# Reshaping an antibody against desulfoferrodoxin

The target was desulfoferrodoxin from Bacillota, possibly just one domain of it. The site was a stretch of strands and neighbouring loops, mixing hydrophobic side chains with acidic and basic ones. Nothing was measured in the laboratory: all structures and binding effects here were computational predictions.

The target sequence: MKLLKCPICGNVVEMVEDHGVPLMCCGKKMEEIKAGAVDAATEKHVPVLKVDGDCLTAVVGDVMHPMTPEHLISNIWIEFADSSIKKVTLTSDDEPVAKFNIAGKSGKATVYEYCNLHGLWKTEIEL

The starting antibody Fv: VH: QVQLVESGGGLVQPGRSLRLSCAASGFTFGYISSHWVRQVPGKGLEWVSGISKKEALIVYADFVKGRFTIARDNAKNSLFLQMNSLRAEDTALYYCAKVYYDYSTNLYGMDVWGQGTTVTVSS VL: AIQMTQSPSSLSASVGDRVTITCRTSQTGSSYFNWYQQKPGKAPKLLIYDASSLQSGVPSRFSGSGYGTDFTLTISSLQPEDFATYFCQQLVFAWAAFGQGTKVEIK

This is the structural model for those sequences.
């Protein structure tokens, strides 16, 4: 999964097909978001995962992260070993929790979350 | 200044049902989840179930799964525990508790408890 | 399920003694660790949060330490009002687990 951000307006996009040409937004090159690149409290942002049967629950982070209009977890994704992706979009009216159906999935899965102030974070799990 | 008052306890026969209530009063800002915790006289604390403020996360201890249901009514500032198929080992004092969280200080704990309501399951 | 083992299950000590209670959890990696005090007939009271931080109004003779799976509650100079049962707790989101408790009796 490849995410890019405009350094001016803050638009975040997913690169679905990449043909090697830079994306531009607000007259600036969009920058790739790297997981864990922001120096912030890891225990508050790394997704914590619990598997119960065919359900994977992701919670951000060791304690539920704040969810305000100014500071929130806006999206949680899971990327499976087969490269398929599921996404849950959240608002400040939600809790920072996502549930994913993992029936029939095996191998390494990566759960990502995006914090509007503290960037992209991930946790890996073997299914 | 949050206060919690449990009610709905009593004496019931095995296999019957009870519904516990917990009324919250005061300002609940900063409280992120609500819980039922029980205590058998002379024994320790035993977590029963928890529910997050927006209900995205509802969880149960293994020994009550499938028999108990936790619920909230945010309009009434109330927490409930529906207890079905009660057993003698469910006899306990049942507390309602709320977890406070302060992101800046890492305060994260059950800092407000009710006085408990007694459930006795006996033939 | 989180397994918590608290030691000792009971102890007797004199006023002024240093008391140490230990707790071990089966859950590693990500959780907050708390201590509670419970006096007879009363609800539990949060004493220490985040392993070592004192809750407001808690006397400085109480301290907590530890990380990972091993945690300690210390009362540096036991007072008569410290007669109580002490519980460790691990919180993970809406899940919780308690140790079985340590009853502290004053000689």
């Amino acid at each position: 999964m490849k995410l890019l951000k405009c350094p001016i307006c803050g638009n975040v996009v997913e690169m679905v097909e990449d043909h090697g040409v830079p994306l531009m937004c607000c007259g600036k090159k969009m920058e790739e978001i790297k997981a864990g690149a922001v120096d912030a409290a890891t225990e508050k942002h790394v997704p914590v995962l619990k598997v119960d049967g065919d359900c994977l629950t992701a919670v951000v982070g060791d304690v539920m992260h704040p969810m305000t209009p100014e500071h929130l977890i806006s999206n949680i994704w899971i990327e499976f070993a087969d490269s398929s992706i599921k996404k849950v979009t959240l608002t400040s009216d939600d809790e920072p929790v996502a549930k994913f159906n993992i029936a029939g999935k095996s191998g390494k899965a990566t759960v990502y979350e995006y914090c509007n102030l503290h960037g992209l974070w991930k946790t890996e799990i073997e299914l | 200044q949050v206060q919690l008052v449990e009610s709905g306890g009593g004496l019931v026969q095995p296999g019957r049902s009870l519904r516990l209530s917990c009324a919250a009063s005061g300002f609940t800002f900063g409280y992120i989840s609500s819980h039922w915790v029980r205590q058998v006289p002379g024994k320790g604390l035993e977590w029963v179930s928890g529910i997050s403020k927006k209900e995205a996360l509802i969880v149960y201890a293994d020994f009550v799964k499938g028999r108990f249901t936790i619920a909230r009514d945010n309009a009434k500032n109330s927490l409930f525990l529906q207890m079905n198929s009660l057993r003698a080992e469910d006899t306990a004092l049942y507390y309602c508790a709320k977890v406070y969280y302060d992101y800046s200080t890492n305060l994260y704990g059950m800092d407000v408890w009710g006085q408990g309501t007694t459930v006795t399951v006996s033939s | 399920a989180i397994q918590m083992t608290q030691s000792p299950s009971s102890l007797s000590a004199s006023v002024g003694d240093r008391v140490t209670i230990t707790c071990r959890t089966s859950q590693t990696g990500s959780s907050y660790f708390n201590w509670y005090q419970q006096k007879p007939g009363k609800a539990p009271k949060l004493l220490i949060y985040d392993a070592s931080s004192l809750q407001s109004g808690v006397p400085s003779r109480f301290s907590g330490s530890g990380y990972g799976t091993d945690f300690t509650l210390t009362i540096s100079s036991l007072q008569p009002e410290d007669f109580a049962t002490y519980f460790c707790q691990q919180l993970v989101f809406a899940w919780a687990a308690f140790g079985q408790g340590t009853k502290v009796e004053i000689k």

Numbering ran sequentially along each chain, without a standard antibody scheme. Antibody residues carry the label heavy or light; all others belong to the target.

At the outset, heavy CDR-H2 surrounded E95 with hydrogen bonds, and heavy K65, in the framework, formed a salt bridge with D52. CDR-H3 reached K44, V63 and P66, while the light chain covered V48, K50, V59, D62 and V63. Each candidate was built on the best design so far and compared with it.

## Light F93M

We begin in CDR-L3, where light F93 rested against V48 and V59. With methionine there, the candidate ranked higher, and the substitution was kept.

Light M93 retained both contacts and added a backbone-to-backbone hydrogen bond with D62, while heavy L57 gained contact with V97. A flexible hydrophobic chain may have let the loop settle more comfortably than a rigid ring did.

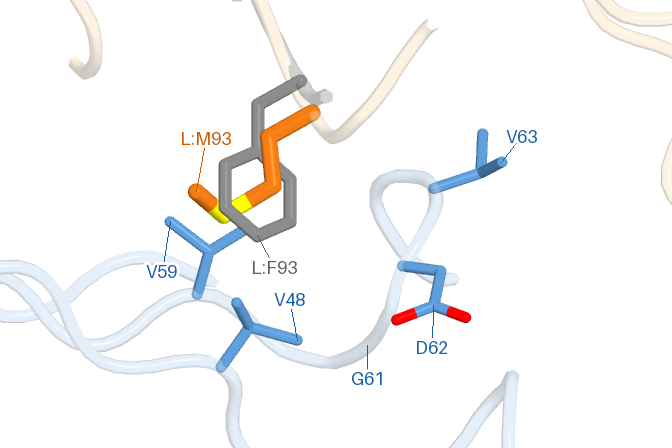
Light F93M, with the old side chain in gray, the new one in orange, and target residues including V48, V59 and D62 in blue. Dashes in these pictures mark polar contacts in a single prediction; the text follows the consensus of the predictions, so the two can differ.

## Heavy Y103L

Heavy Y103, in CDR-H3, lay against K44, P66 and H71 and made a backbone hydrogen bond to K44. Leucine in its place gave a poorer predicted binder.

It only grazed K44. Heavy N106 also lost its hydrogen bond to K44, and heavy I32 left M64. Leucine was probably too small to cover the same surface.

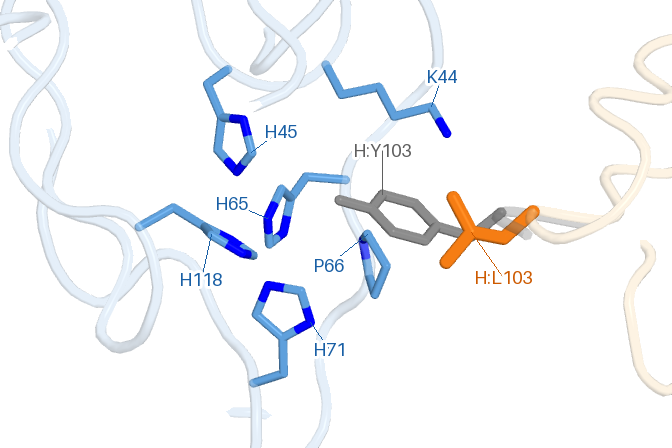
Heavy Y103L near target K44, P66 and H71.

## Heavy L57R

In CDR-H2, heavy L57 sat on V59, M64 and V97. The arginine candidate ranked far lower.

No reliable binding arrangement emerged, so its contacts could not be read. Plausibly, a long, charged side chain was unwelcome on this hydrophobic patch, particularly with K50 nearby.

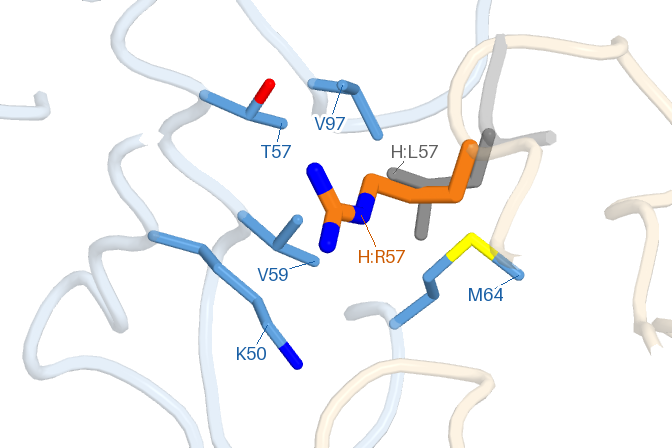
Heavy L57R, laid onto the earlier design's pose, with target K50, V59, M64 and V97.

## Heavy Y108N

Back in CDR-H3, heavy Y108 touched V63. Changing it to asparagine left the ranking essentially unchanged, and the substitution was not adopted.

Asparagine still reached V63; light Y32 picked up E43, and heavy I32 lost M64. This position apparently did not require an aromatic ring.

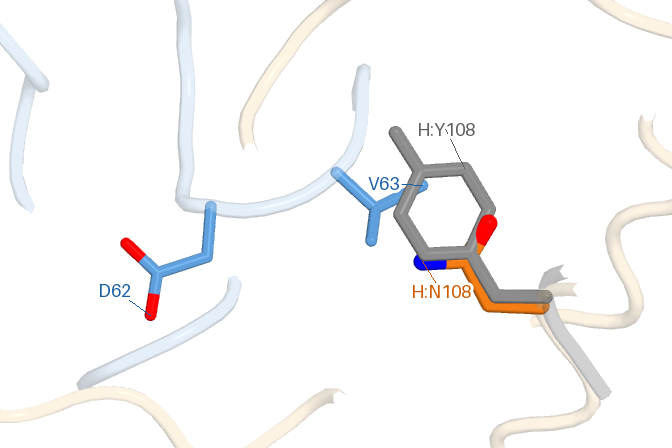
Heavy Y108N beside target D62 and V63.

## Heavy Y103R

What about arginine in place of heavy Y103, the tyrosine spanning K44, P66 and H71? This candidate ranked lower.

Arginine held only P66, and the contacts of heavy N106 with K44 and heavy I32 with M64 disappeared. Length evidently did not replace the ring, and a positive charge may have sat badly beside K44.

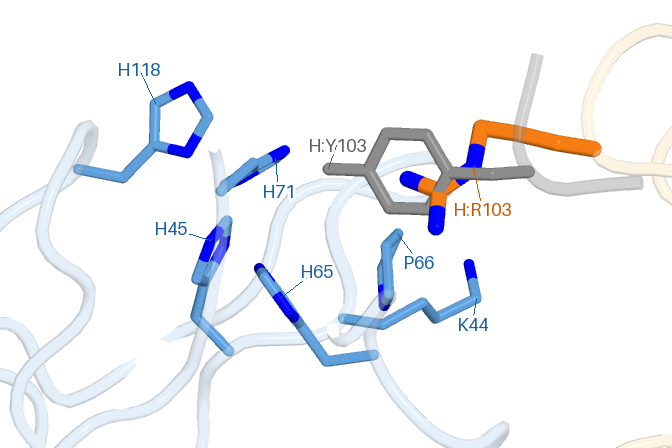
Heavy Y103R near target K44, P66 and H71.

## Heavy Y103Q

Glutamine offered a neutral, polar replacement for the same tyrosine and its contacts with K44, P66 and H71. The result was a poorer predicted binder.

Heavy Q103 hydrogen-bonded to the backbone of T42 but gave up the tyrosine's partners. Heavy I32, heavy L57 and heavy N106 lost contacts too. With hydrophobic, charged and polar replacements all ranking lower, the broad ring seemed to be what suited this spot.

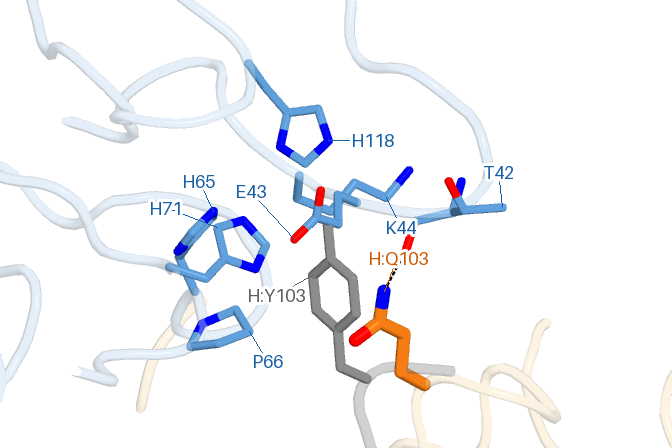
Heavy Y103Q with target T42, K44, P66 and H71.

## Heavy Y101K

Nearby in CDR-H3, heavy Y101 leaned on V63. Putting lysine there lowered the ranking.

Lysine still touched V63, but heavy Y103 traded its backbone hydrogen bond to K44 for a bond to the backbone of M64, and heavy I32 lost M64. The tyrosine may have helped position the loop, or the added charge may have been unfavorable near K44.

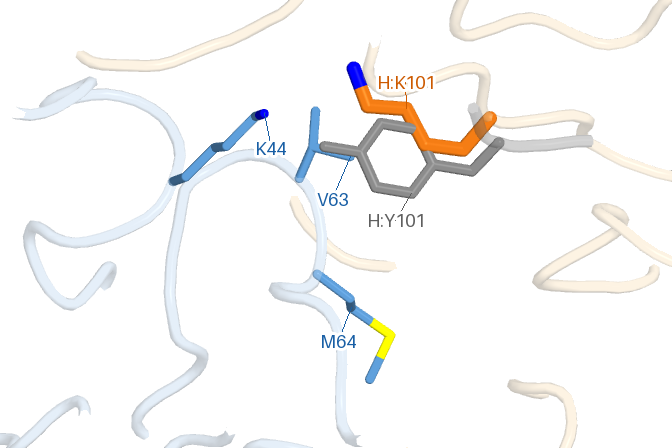
Heavy Y101K with target K44, V63 and M64.

## Light Y32W

Now to CDR-L1, where light Y32 lay against D62 and V63. With tryptophan, the candidate was about as good a predicted binder as before, so tyrosine stayed.

The larger ring touched the same residues. Extra aromatic surface seemed to add nothing here.

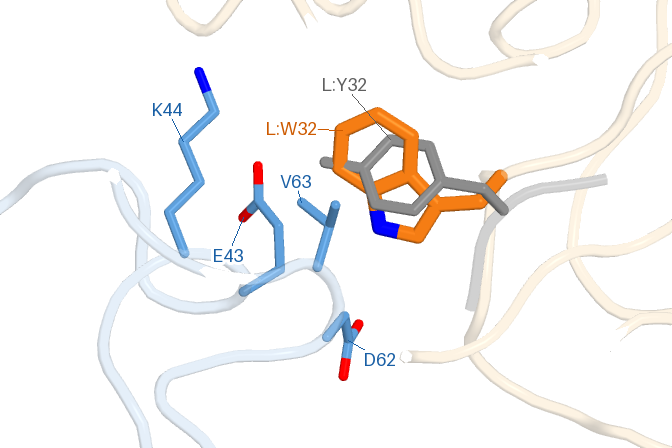
Light Y32W beside target D62 and V63.

## Light Y32R

The same tyrosine, against D62 and V63, was then exchanged for arginine. This was a far better predicted binder, and it became the best design so far.

Light R32 formed a salt bridge with D62 while staying against V63, although light M93 lost its backbone bond to D62. Arginine probably suited both neighbours, offering a charged tip to the aspartate and a hydrocarbon stem to the valine. Neither ring could supply that charge.

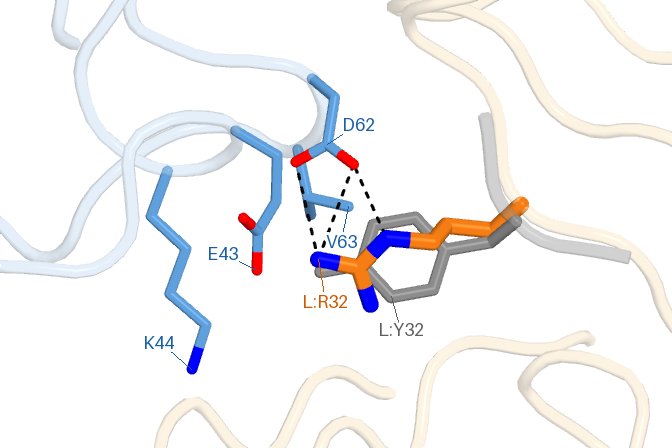
Light Y32R beside target D62 and V63.

## Heavy Y31D + heavy N106G + light S31G + light V92F

Here several substitutions came together. Heavy Y31 in CDR-H1 and light V92 in CDR-L3 had no consistent target contact. Heavy N106 in CDR-H3 hydrogen-bonded to K44, and light S31 in CDR-L1 brushed D62. The combination ranked higher and was carried forward whole.

Light F92 spread across V48, K50, V59 and D62, and light G31 made a backbone hydrogen bond to D62. Light M93 gained M64, and light W95 gained V59. Neither new heavy residue held a steady contact, heavy S52 left M64, and heavy Y103 kept only P66. Fuller light-chain packing may have outweighed those losses, but this candidate alone could not assign the credit.

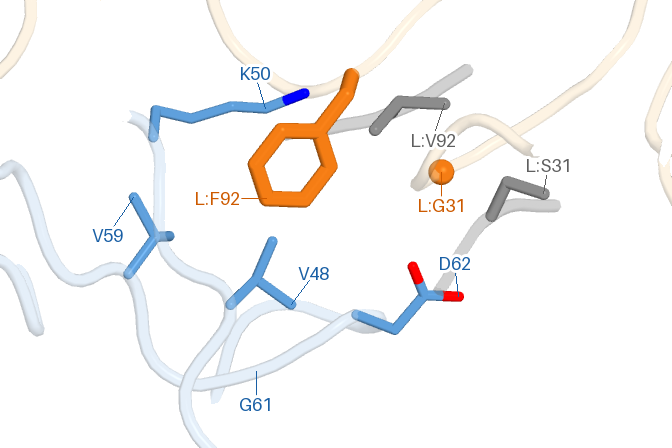
Light V92F + light S31G with target V48, K50, V59 and D62.

## Heavy S52L + heavy E55D + heavy L57M + light W95S

In CDR-H2, heavy S52 and the backbone of heavy E55 hydrogen-bonded to E95, and heavy L57 covered V59 and V97. In CDR-L3, light W95 rested on K50 and V59. Replacing them together produced a far poorer predicted binder.

The complex could not be modelled with confidence. Losing the serine hydroxyl or the tryptophan ring could have mattered, but no single substitution could be blamed.

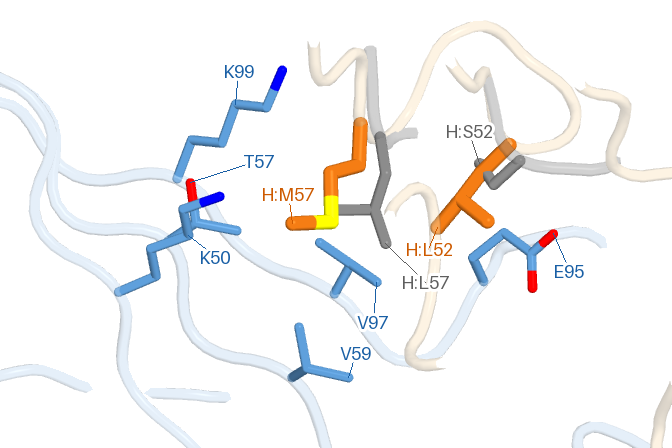
Heavy L57M + heavy S52L with target V59, E95 and V97.

## Heavy E55V + heavy Y101V + heavy Y103I + light W95Y

This set involved heavy E55, whose backbone bonded to E95; heavy Y101, on V63; heavy Y103, on P66; and light W95, on K50 and V59. The candidate ranked far lower.

It had no dependable placement on the target. Removing both CDR-H3 rings was a plausible cause, given the earlier single substitutions, though the other changes may have contributed.

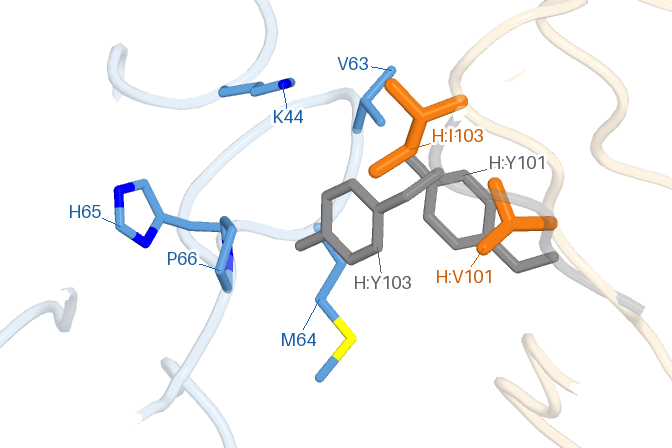
Heavy Y103I + heavy Y101V with target K44, V63 and P66.

## Light F92V

Light F92, lying across V48, K50, V59 and D62, was returned to its original valine. That made a far poorer predicted binder.

Valine scarcely reached V48, and light W95 lost V59. Heavy L57 regained M64 and heavy Y103 regained its backbone bond to K44, without making up the difference. This reversal isolated the phenylalanine as important in this design, probably because it filled space that valine could not.

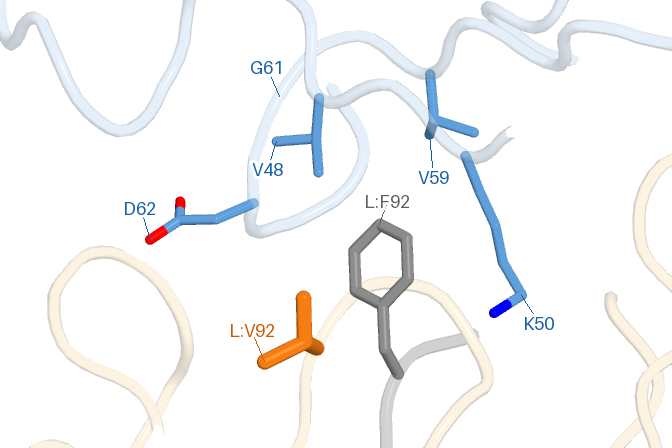
Light F92V with target V48, K50, V59 and D62.

## Heavy K54R + heavy A56N + light S30R + light G31H

In CDR-H2, heavy K54 touched and hydrogen-bonded to D93 and E95, while heavy A56 lay against E95 and V97, its backbone bonded to E95. In CDR-L1, light S30 skimmed V48, K50 and D62, and the backbone of light G31 bonded to D62. With all of them replaced, the ranking fell steeply.

The predicted pose was too uncertain to interpret. Every new side chain was larger, so crowding was possible, but the individual effects remained unknown.

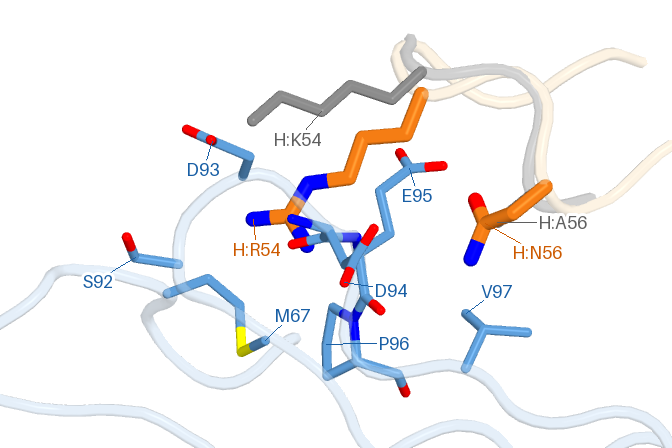
Heavy K54R + heavy A56N, laid onto the earlier design's pose, with target D93, E95 and V97.

## Heavy L57I

Heavy L57, bridging V59 and V97, was changed to its isomer, isoleucine. The candidate ranked lower.

Isoleucine kept V97 but lost V59, while heavy A56 gained a backbone hydrogen bond to K99. Branching closer to the backbone probably prevented it from spanning both valines. Alongside the arginine result, this suggested that shape mattered as well as hydrophobicity.

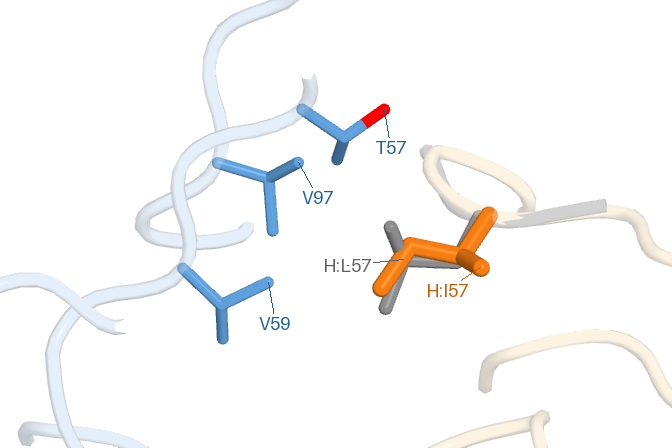
Heavy L57I with target T57, V59 and V97.

## The resulting design and its interface

The overall best carried heavy Y31D + heavy N106G + light S31G + light Y32R + light V92F + light F93M. It was a far better predicted binder than the start, with a confidently modelled interface.

Its sequence: VH: QVQLVESGGGLVQPGRSLRLSCAASGFTFGDISSHWVRQVPGKGLEWVSGISKKEALIVYADFVKGRFTIARDNAKNSLFLQMNSLRAEDTALYYCAKVYYDYSTGLYGMDVWGQGTTVTVSS VL: AIQMTQSPSSLSASVGDRVTITCRTSQTGSGRFNWYQQKPGKAPKLLIYDASSLQSGVPSRFSGSGYGTDFTLTISSLQPEDFATYFCQQLFMAWAAFGQGTKVEIK

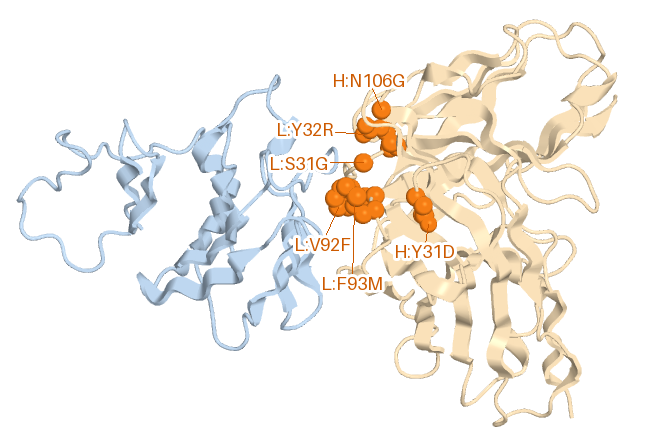
The whole final complex, with the target in pale blue, the antibody in pale orange, and side chains that differ from the start as orange spheres.

So what did this target want? The predictions favored arginine at light 32, pairing with D62, and a broad hydrophobic ring at light 92, over V48, K50 and V59. Beside them, they preferred flexible methionine to phenylalanine at light 93. On the heavy chain they favored leucine at 57, across V59 and V97, and tyrosines at 101 and 103, against V63 and P66, while heavy 108 tolerated asparagine.

The hydrogen bonds from heavy 52–56 to E95, the heavy K65 salt bridge with D52, and the packing of light W95 also appeared in both the starting and final models, though none was tested alone. The predictions argued against shrinking light 92, putting arginine or isoleucine at heavy 57, and stripping the rings from heavy 101 and 103. Positive charge was favored where it met D62, and disfavored on the hydrophobic patch and near K44.